# Side-chain substitutions in a nanobody directed at an Anaerococcus FeoA protein

A helical histidine, offering both a ring to pack against and nitrogens for hydrogen bonding, distinguished the site on the target, a FeoA family protein from Anaerococcus. Nearby lay a hydrophobic patch and an exposed strand edge. All structures and binding effects described here were computed, and none was tested experimentally.

Target sequence: MPVTLLNEGEKAEIVAIKGTDSIRKHLNNLGFAKGRIISLQKFDGVNYIFVIDDNRFALSKDLAKRIMVKEC

Starting nanobody: QVQLVETGGGLVQPGGSLRLSCAASGFTVSSYNVGWARQVPGKGLEWVSRIYSDGNIYYQDSVKGRFTISRDNAKSTVYLQMNSLKPEDTAVYYCAKEDTGDGYEILLWGQGTQVTVSS

Modelled complex:
């Protein structure tokens, strides 16, 4: 499922990144990679604030919906 | 993997000084805009200082003359020297990177380090 379906405070495991090779490689380099645990810290109606390990990321909805996750 | 780790925060009296360190890994620091943002309650993150990839430096007006940003590319570290600290500088300070791809931007930051300026 797209990570945008998480509620605030929920976490999930990344299973895939959708998009061009350039987008997937870029997100992978930032830590959005298969097997990583991602949590939704906040959605403010415009941006998603994610946490992976000790890093925080602000993504638009268009980018965030490319991150596919499963319950963990 | 890209990572940013902030250290150097603490409790200090008005007029005091602190030096923050940002250990960066997984990317070439000089190739991106990297700097320090702080969390202001009710207003979100605001840039305090930033070193651009071209070497130019930005300071927020409220910190000019008191704060100095620097970068050690060999150690992959960005520093913020904070002098003449005021109570209004109290915040969580984050090391932040602007990450730009083909047609998109991502703001990345660490866990932050607390700076408290109080008598």
């Amino acid at each position: 499922m797209p990570v945008t379906l998480l509620n605030e405070g929920e976490k999930a495991e990344i299973v895939a990144i959708k998009g061009t090779d350039s987008i997937r490689k870029h997100l992978n380099n930032l830590g959005f990679a298969k097997g990583r645990i991602i949590s939704l810290q906040k959605f403010d109606g415009v941006n998603y604030i994610f946490v992976i390990d000790d890093n925080r990321f602000a993504l638009s909805k268009d980018l965030a919906k490319r991150i596919m996750v499963k319950e963990c | 993997q890209v990572q940013l780790v902030e250290t150097g925060g603490g409790l200090v009296q008005p007029g005091g000084s602190l030096r923050l360190s940002c250990a960066a890994s997984g990317f070439t620091v000089s190739s991106y805009n990297v700097g320090w943002a702080r969390q202001v309650p009710g207003k979100g993150l605001e840039w305090v200082s930033r070193i651009y990839s071209d070497g130019n430096i930005y300071y927020q007006d409220s910190v000019k003359g008191r704060f100095t940003i620097s970068r050690d590319n060999a150690k992959s570290t960005v520093y913020l020297q904070m002098n003449s600290l005021k109570p209004e500088d109290t915040a969580v300070y984050y090391c932040a990177k602007e990450d730009t791809g083909d047609g998109y931007e991502i703001l990345l930051w660490g866990q932050g380090t607390q700076v408290t300026v109080s008598s």

Numbering is sequential along each chain and follows no antibody scheme. The nanobody engaged the site through its N-terminus, its third complementarity-determining region (CDR3) and the framework just beyond it. Every mutation was made in the nanobody, on the best design so far, termed the current lead.

## 1. Asp99 to Tyr, Leu108 to Phe

In CDR3, Asp99 hydrogen-bonded to target His26 and touched Leu30, while Leu108 rested on target Asn55 and Phe57. Were the binder to take on both aromatic residues, the predicted result would be weaker binding. No reliable pose emerged; a lost hydrogen bond or added bulk may have been responsible.

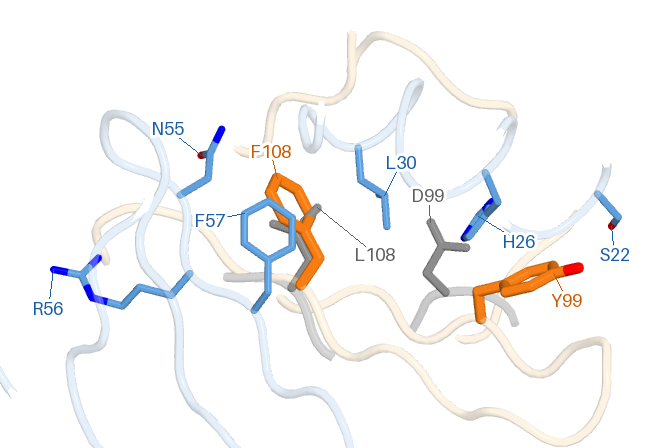
Leu108 to Phe and Asp99 to Tyr, with old side chains in gray, new ones in orange, and target residues including His26 and Phe57 in blue. In every panel, a dashed line is a polar contact in that particular model; the text counts only contacts that most of the models share.

## 2. Lys97 to Arg, Ile106 to Phe

Lys97 grazed target Leu30, whereas Ile106 sat among target Leu30, Phe57, Leu59 and Leu63. The binder with both CDR3 mutations was expected to bind less avidly than the current lead. Its placement was uncertain, but a rigid ring might have crowded the hydrophobic patch.

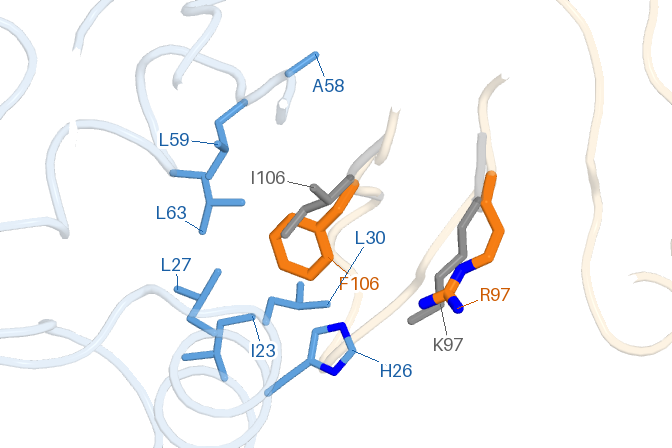
Ile106 to Phe and Lys97 to Arg, with target Leu30, Leu59 and Leu63.

## 3. Asp102 to Glu, Tyr104 to Phe

Midway along CDR3, Asp102 hydrogen-bonded to target Ser22, and Tyr104 lay against target Ile23 and Leu63. With both mutations applied, predicted binding was enhanced, and this mutant became the current lead.

Glu102 kept the hydrogen bond and added packing against target Ser22, Ile23 and His26. Phe104 retained only target Leu63, and binder Ile106 lost contact with target Phe57. Glutamate's extra methylene plausibly improved its reach along the helix, although neither mutation was tested alone.

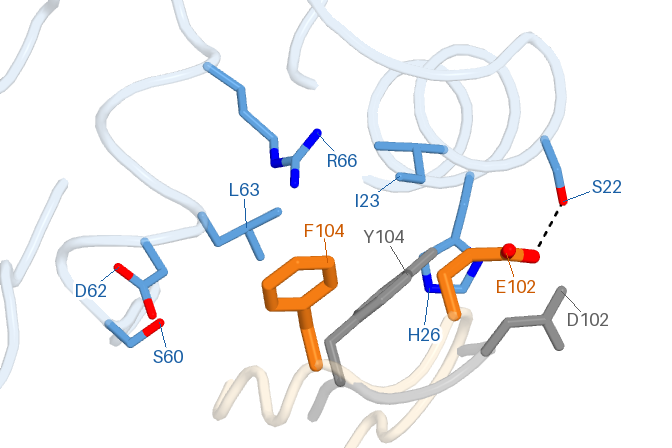
Tyr104 to Phe and Asp102 to Glu, with target Ser22, Ile23, His26 and Leu63.

## 4. Gly101 to Asn, Phe104 to Leu, Leu107 to Trp

Gly101 brushed target His26, Phe104 touched target Leu63, and Leu107 shared a backbone hydrogen bond with target Ala58. Were the binder to adopt these three CDR3 mutations, a large loss of binding would be expected. The complex could not be modelled confidently, leaving the cause unresolved.

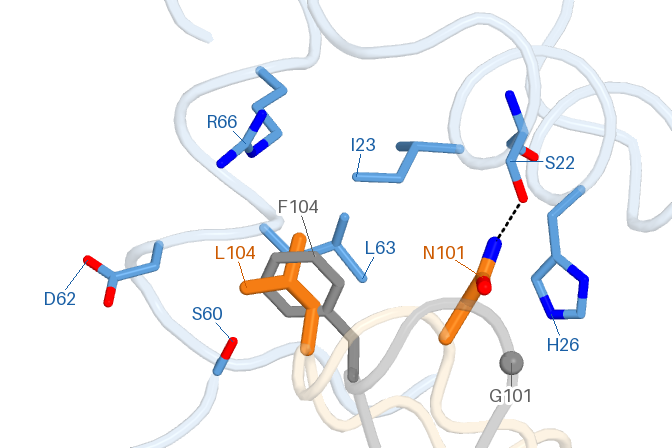
Phe104 to Leu and Gly101 to Asn, with target His26 and Leu63.

## 5. Phe104 to Tyr, Ile106 to Leu

Both original residues contacted target Leu63, with Ile106 also reaching target Leu30 and Leu59. The binder with these mutations was predicted to bind far less avidly than the current lead. It had no dependable pose. Because the starting design had accommodated Tyr104, suspicion fell on leucine's different branching, though this was not isolated.

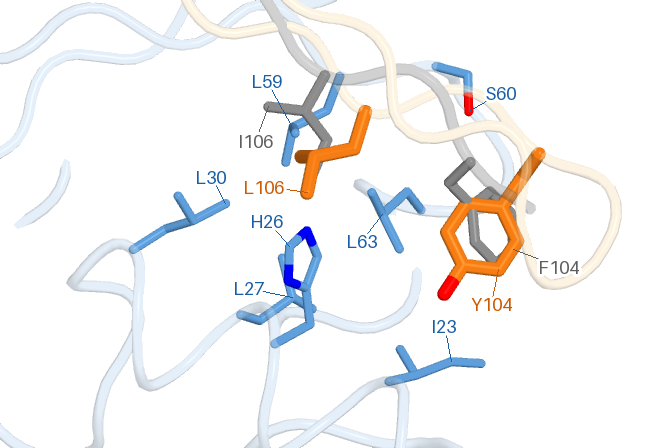
Ile106 to Leu and Phe104 to Tyr, with target Leu30, Leu59 and Leu63.

## 6. Gly26 to Val, Ile106 to Gln, Leu107 to Ile

The binder's Gly26, in CDR1, skimmed target Asn29; Ile106 occupied the leucine patch, and Leu107 paired with target Ala58. With all three mutations applied, computed binding was sharply reduced. The new contacts were uncertain, but burying a polar amide among leucines would probably be costly.

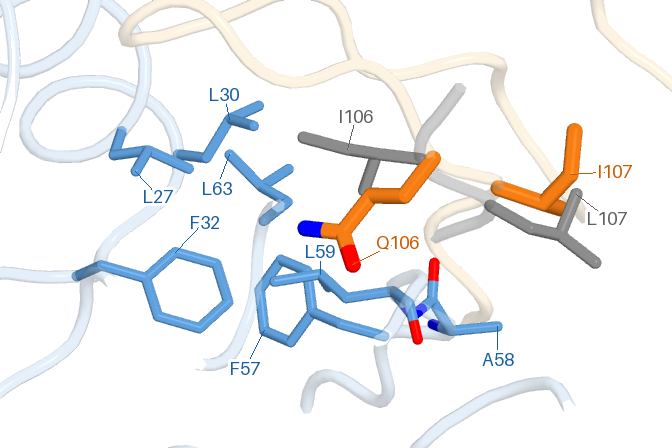
Ile106 to Gln and Leu107 to Ile, superimposed on the earlier pose, with target Leu30, Ala58 and Leu59.

## 7. Phe104 to Tyr, Leu108 to Asp

Phe104 met target Leu63, and Leu108 covered target Asn55 and Phe57. Were both mutations introduced, the modelled result would be much weaker binding. No trustworthy arrangement was found, perhaps because a short carboxylate could not replace leucine against an aromatic ring.

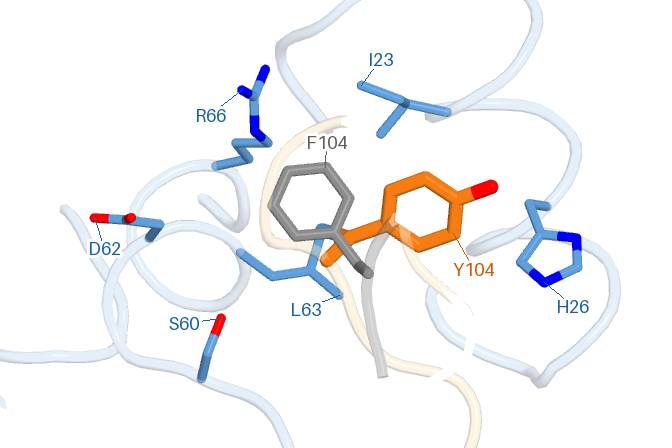
Phe104 to Tyr, with target Ile23, Asp62, Leu63 and Arg66.

## 8. Glu102 to Leu, Phe104 to Asn, Leu107 to Val

Glu102 hydrogen-bonded to target Ser22, Phe104 touched target Leu63, and Leu107 paired with target Ala58. This triple mutant was expected to bind much less avidly than the current lead. Its geometry remained unsettled, but it may have sacrificed both a polar contact and hydrophobic packing.

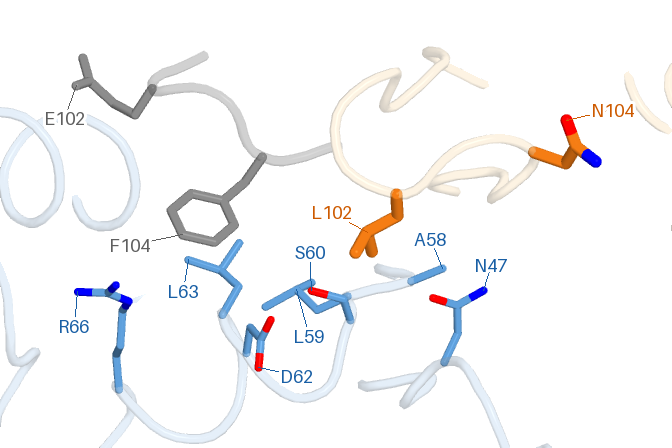
Glu102 to Leu and Phe104 to Asn, superimposed on the earlier pose, with target Asp62, Leu63 and Arg66.

## 9. Gly101 to Asp, Glu102 to Arg, Leu108 to Val

Gly101 and Glu102 faced the helix bearing target His26, while Leu108 lay on target Asn55 and Phe57. With the three mutations applied, predicted binding was reduced. Without a reliable pose, the rearranged charges could not be distinguished from the shortened hydrophobic side chain as causes.

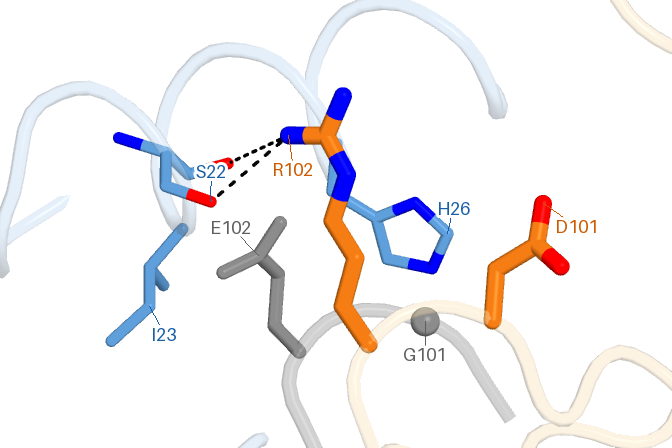
Glu102 to Arg and Gly101 to Asp, with target Ser22, Ile23 and His26.

## 10. Ser31 to Asp, Thr100 to Asn

Neither Ser31 in CDR1 nor Thr100 in CDR3 touched the target consistently. Were the binder to take on both mutations, essentially no change in binding would be predicted, and the current lead was retained. The new residues also lacked steady contacts, which probably explained the tolerance. Elsewhere, Phe104 gained contact with target Ile23, and Ile106 lost target Leu59.

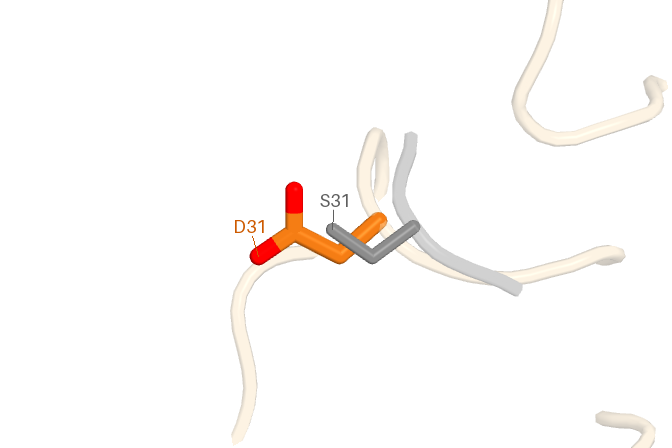
Ser31 to Asp, with no target residue near enough to be drawn.

## 11. Glu102 to Met, Glu105 to Leu

Glu102 bonded to target Ser22 and lay along Ile23 and His26, whereas Glu105, also in CDR3, scarcely reached target Ala58. The binder with both acids replaced was expected to bind less avidly than the current lead. No firm pose resulted; methionine's inability to reproduce the carboxylate's hydrogen bond may have contributed.

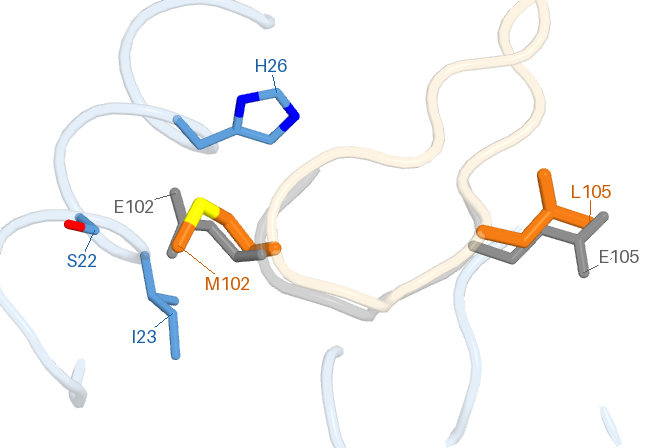
Glu102 to Met and Glu105 to Leu, with target Ser22, Ile23 and His26.

## 12. Glu102 to Gln, Leu107 to Trp

Glu102 engaged target Ser22, and the Leu107 backbone engaged target Ala58. With both mutations applied, modelled binding was greatly reduced. The contacts could not be established. Since glutamine can still form hydrogen bonds, the lost charge or the bulky indole seemed the likelier explanation.

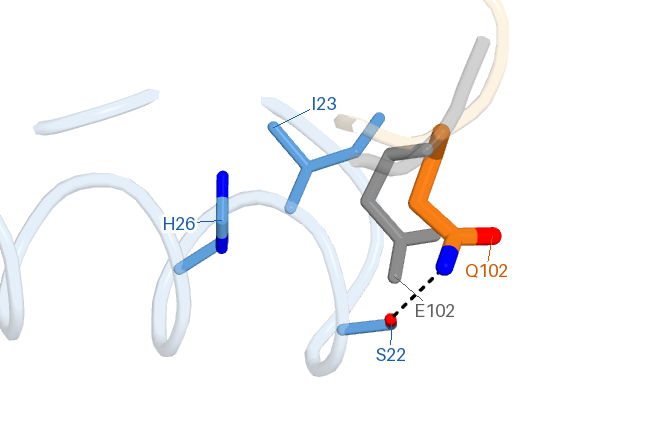
Glu102 to Gln, with target Ser22, Ile23 and His26.

## 13. Thr100 to His, Gly101 to Val, Leu107 to Phe

Thr100 had no stable partner, Gly101 grazed target His26, and Leu107 paired with target Ala58. Were the binder to adopt all three mutations, the predicted result would be a large improvement in binding. This mutant became the current lead.

Val101 packed against target Ile23 and His26, His100 lightly touched that histidine, and Phe107 preserved the backbone bond. Glu102 moved its hydrogen bond from target Ser22 to Thr20, gaining packing there while leaving His26. Binder Asp99 lost target Leu30, and the starting design's backbone bond between binder Gln111 and target Asp54 reappeared. Valine plausibly filled space left by glycine, but the credit could not be divided among the mutations.

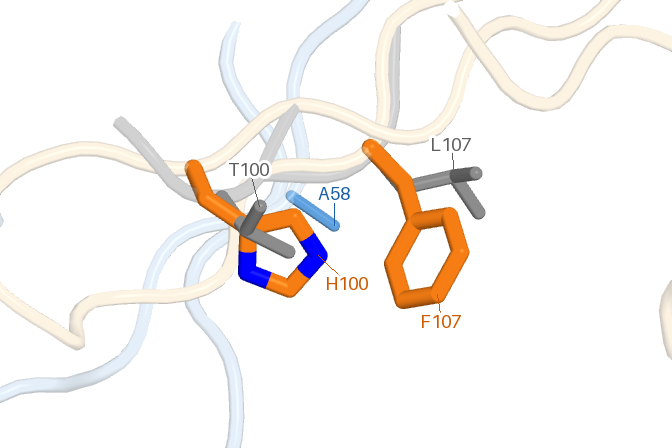
Leu107 to Phe and Thr100 to His, with target Ala58.

## 14. Asp99 to His, His100 to Tyr, Glu102 to Phe

Asp99 hydrogen-bonded to target His26, which His100 brushed, and Glu102 bonded to target Thr20. The binder with these mutations was predicted to bind far less avidly than the current lead. It could not be placed reliably, possibly because both acidic anchors to the helix were gone.

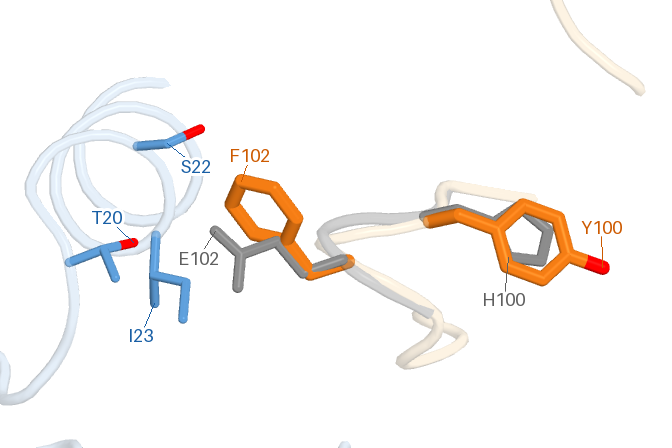
Glu102 to Phe and His100 to Tyr, with target Thr20, Ser22 and Ile23.

## 15. His100 to Ser, Val101 to Asn, Glu102 to Trp

His100 skimmed target His26, Val101 met target Ile23 and His26, and Glu102 bonded to target Thr20. With all three mutations applied, computed binding fell steeply. The model was inconclusive about contacts, though losing both nonpolar packing and the carboxylate offered a plausible reason.

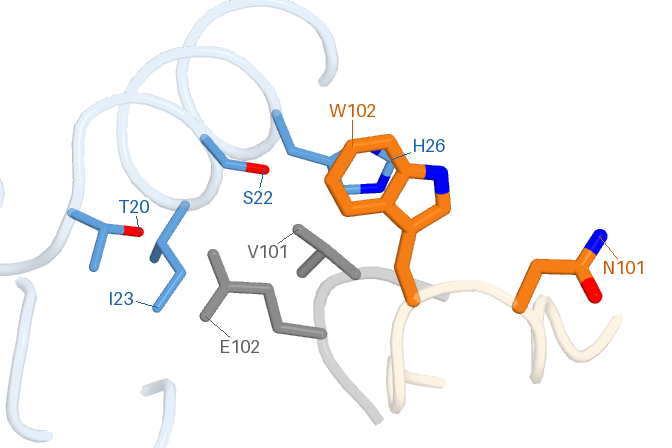
Glu102 to Trp and Val101 to Asn, with target Thr20, Ile23 and His26.

## 16. Glu102 to His, Phe107 to Trp, Leu108 to Asp

Glu102 bonded to target Thr20, Phe107 paired with target Ala58, and Leu108 rested on target Asn55 and Phe57. Were these mutations introduced, a large loss of binding would be expected. No credible pose emerged. Trp107 and Asp108 had each accompanied large predicted losses before, suggesting a poor fit along the strand.

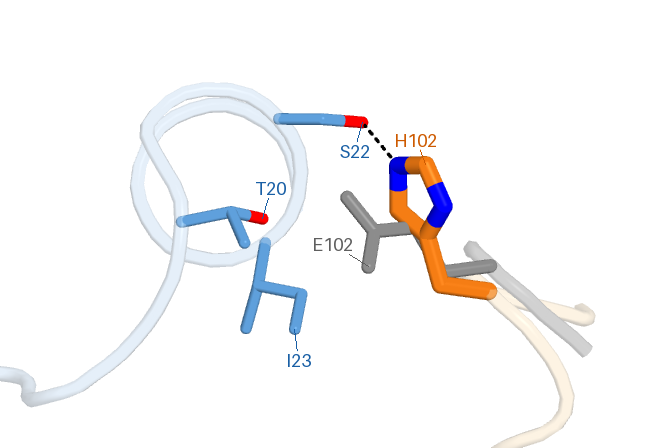
Glu102 to His, with target Thr20, Ser22 and Ile23.

## The resulting design and the preferences of the site

The best design overall was mutant 13, combining Thr100 to His, Gly101 to Val, Asp102 to Glu, Tyr104 to Phe and Leu107 to Phe. Its predicted binding far exceeded that of the starting nanobody, and its interface was modelled with moderate confidence.

Final sequence: QVQLVETGGGLVQPGGSLRLSCAASGFTVSSYNVGWARQVPGKGLEWVSRIYSDGNIYYQDSVKGRFTISRDNAKSTVYLQMNSLKPEDTAVYYCAKEDHVEGFEIFLWGQGTQVTVSS

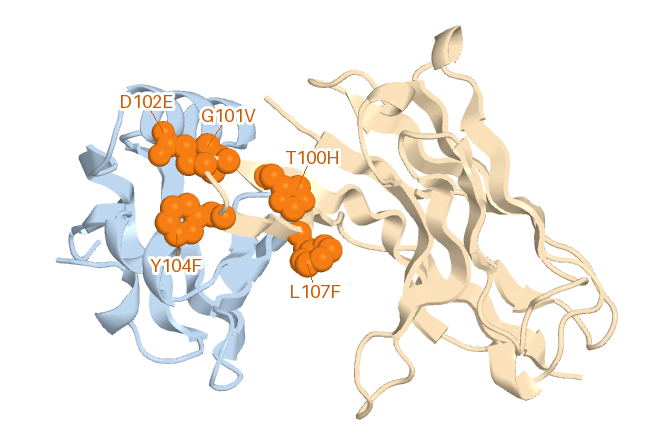
The whole final complex, with the target in pale blue, the binder in pale orange, and side chains differing from the start as orange spheres.

The predictions favored a binder running along the target's strand edge, with backbone bonds from Phe107, Trp109 and Gln111 to target Ala58, Arg56 and Asp54, respectively. Framework Trp109 also packed against target Ile49 and Phe57, while the binder's Gln1 and Val2 hydrogen-bonded to target Arg36, Asn29 and Asn55.

Against the helix carrying target His26, the favored arrangement placed acids at binder positions 99 and 102 around a compact hydrophobic Val101. Further nonpolar contact came from Ile106 among the target leucines, Leu108 on target Phe57, and Phe104, which in the final model met target Ile23, Asp62, Leu63 and Arg66. The predictions disfavored mutants that removed either acid, replaced Ile106 or Leu108, lacked an aromatic ring at 104, or carried tryptophan at 107. Because mutations always came in combination, each of these positional preferences remained an inference.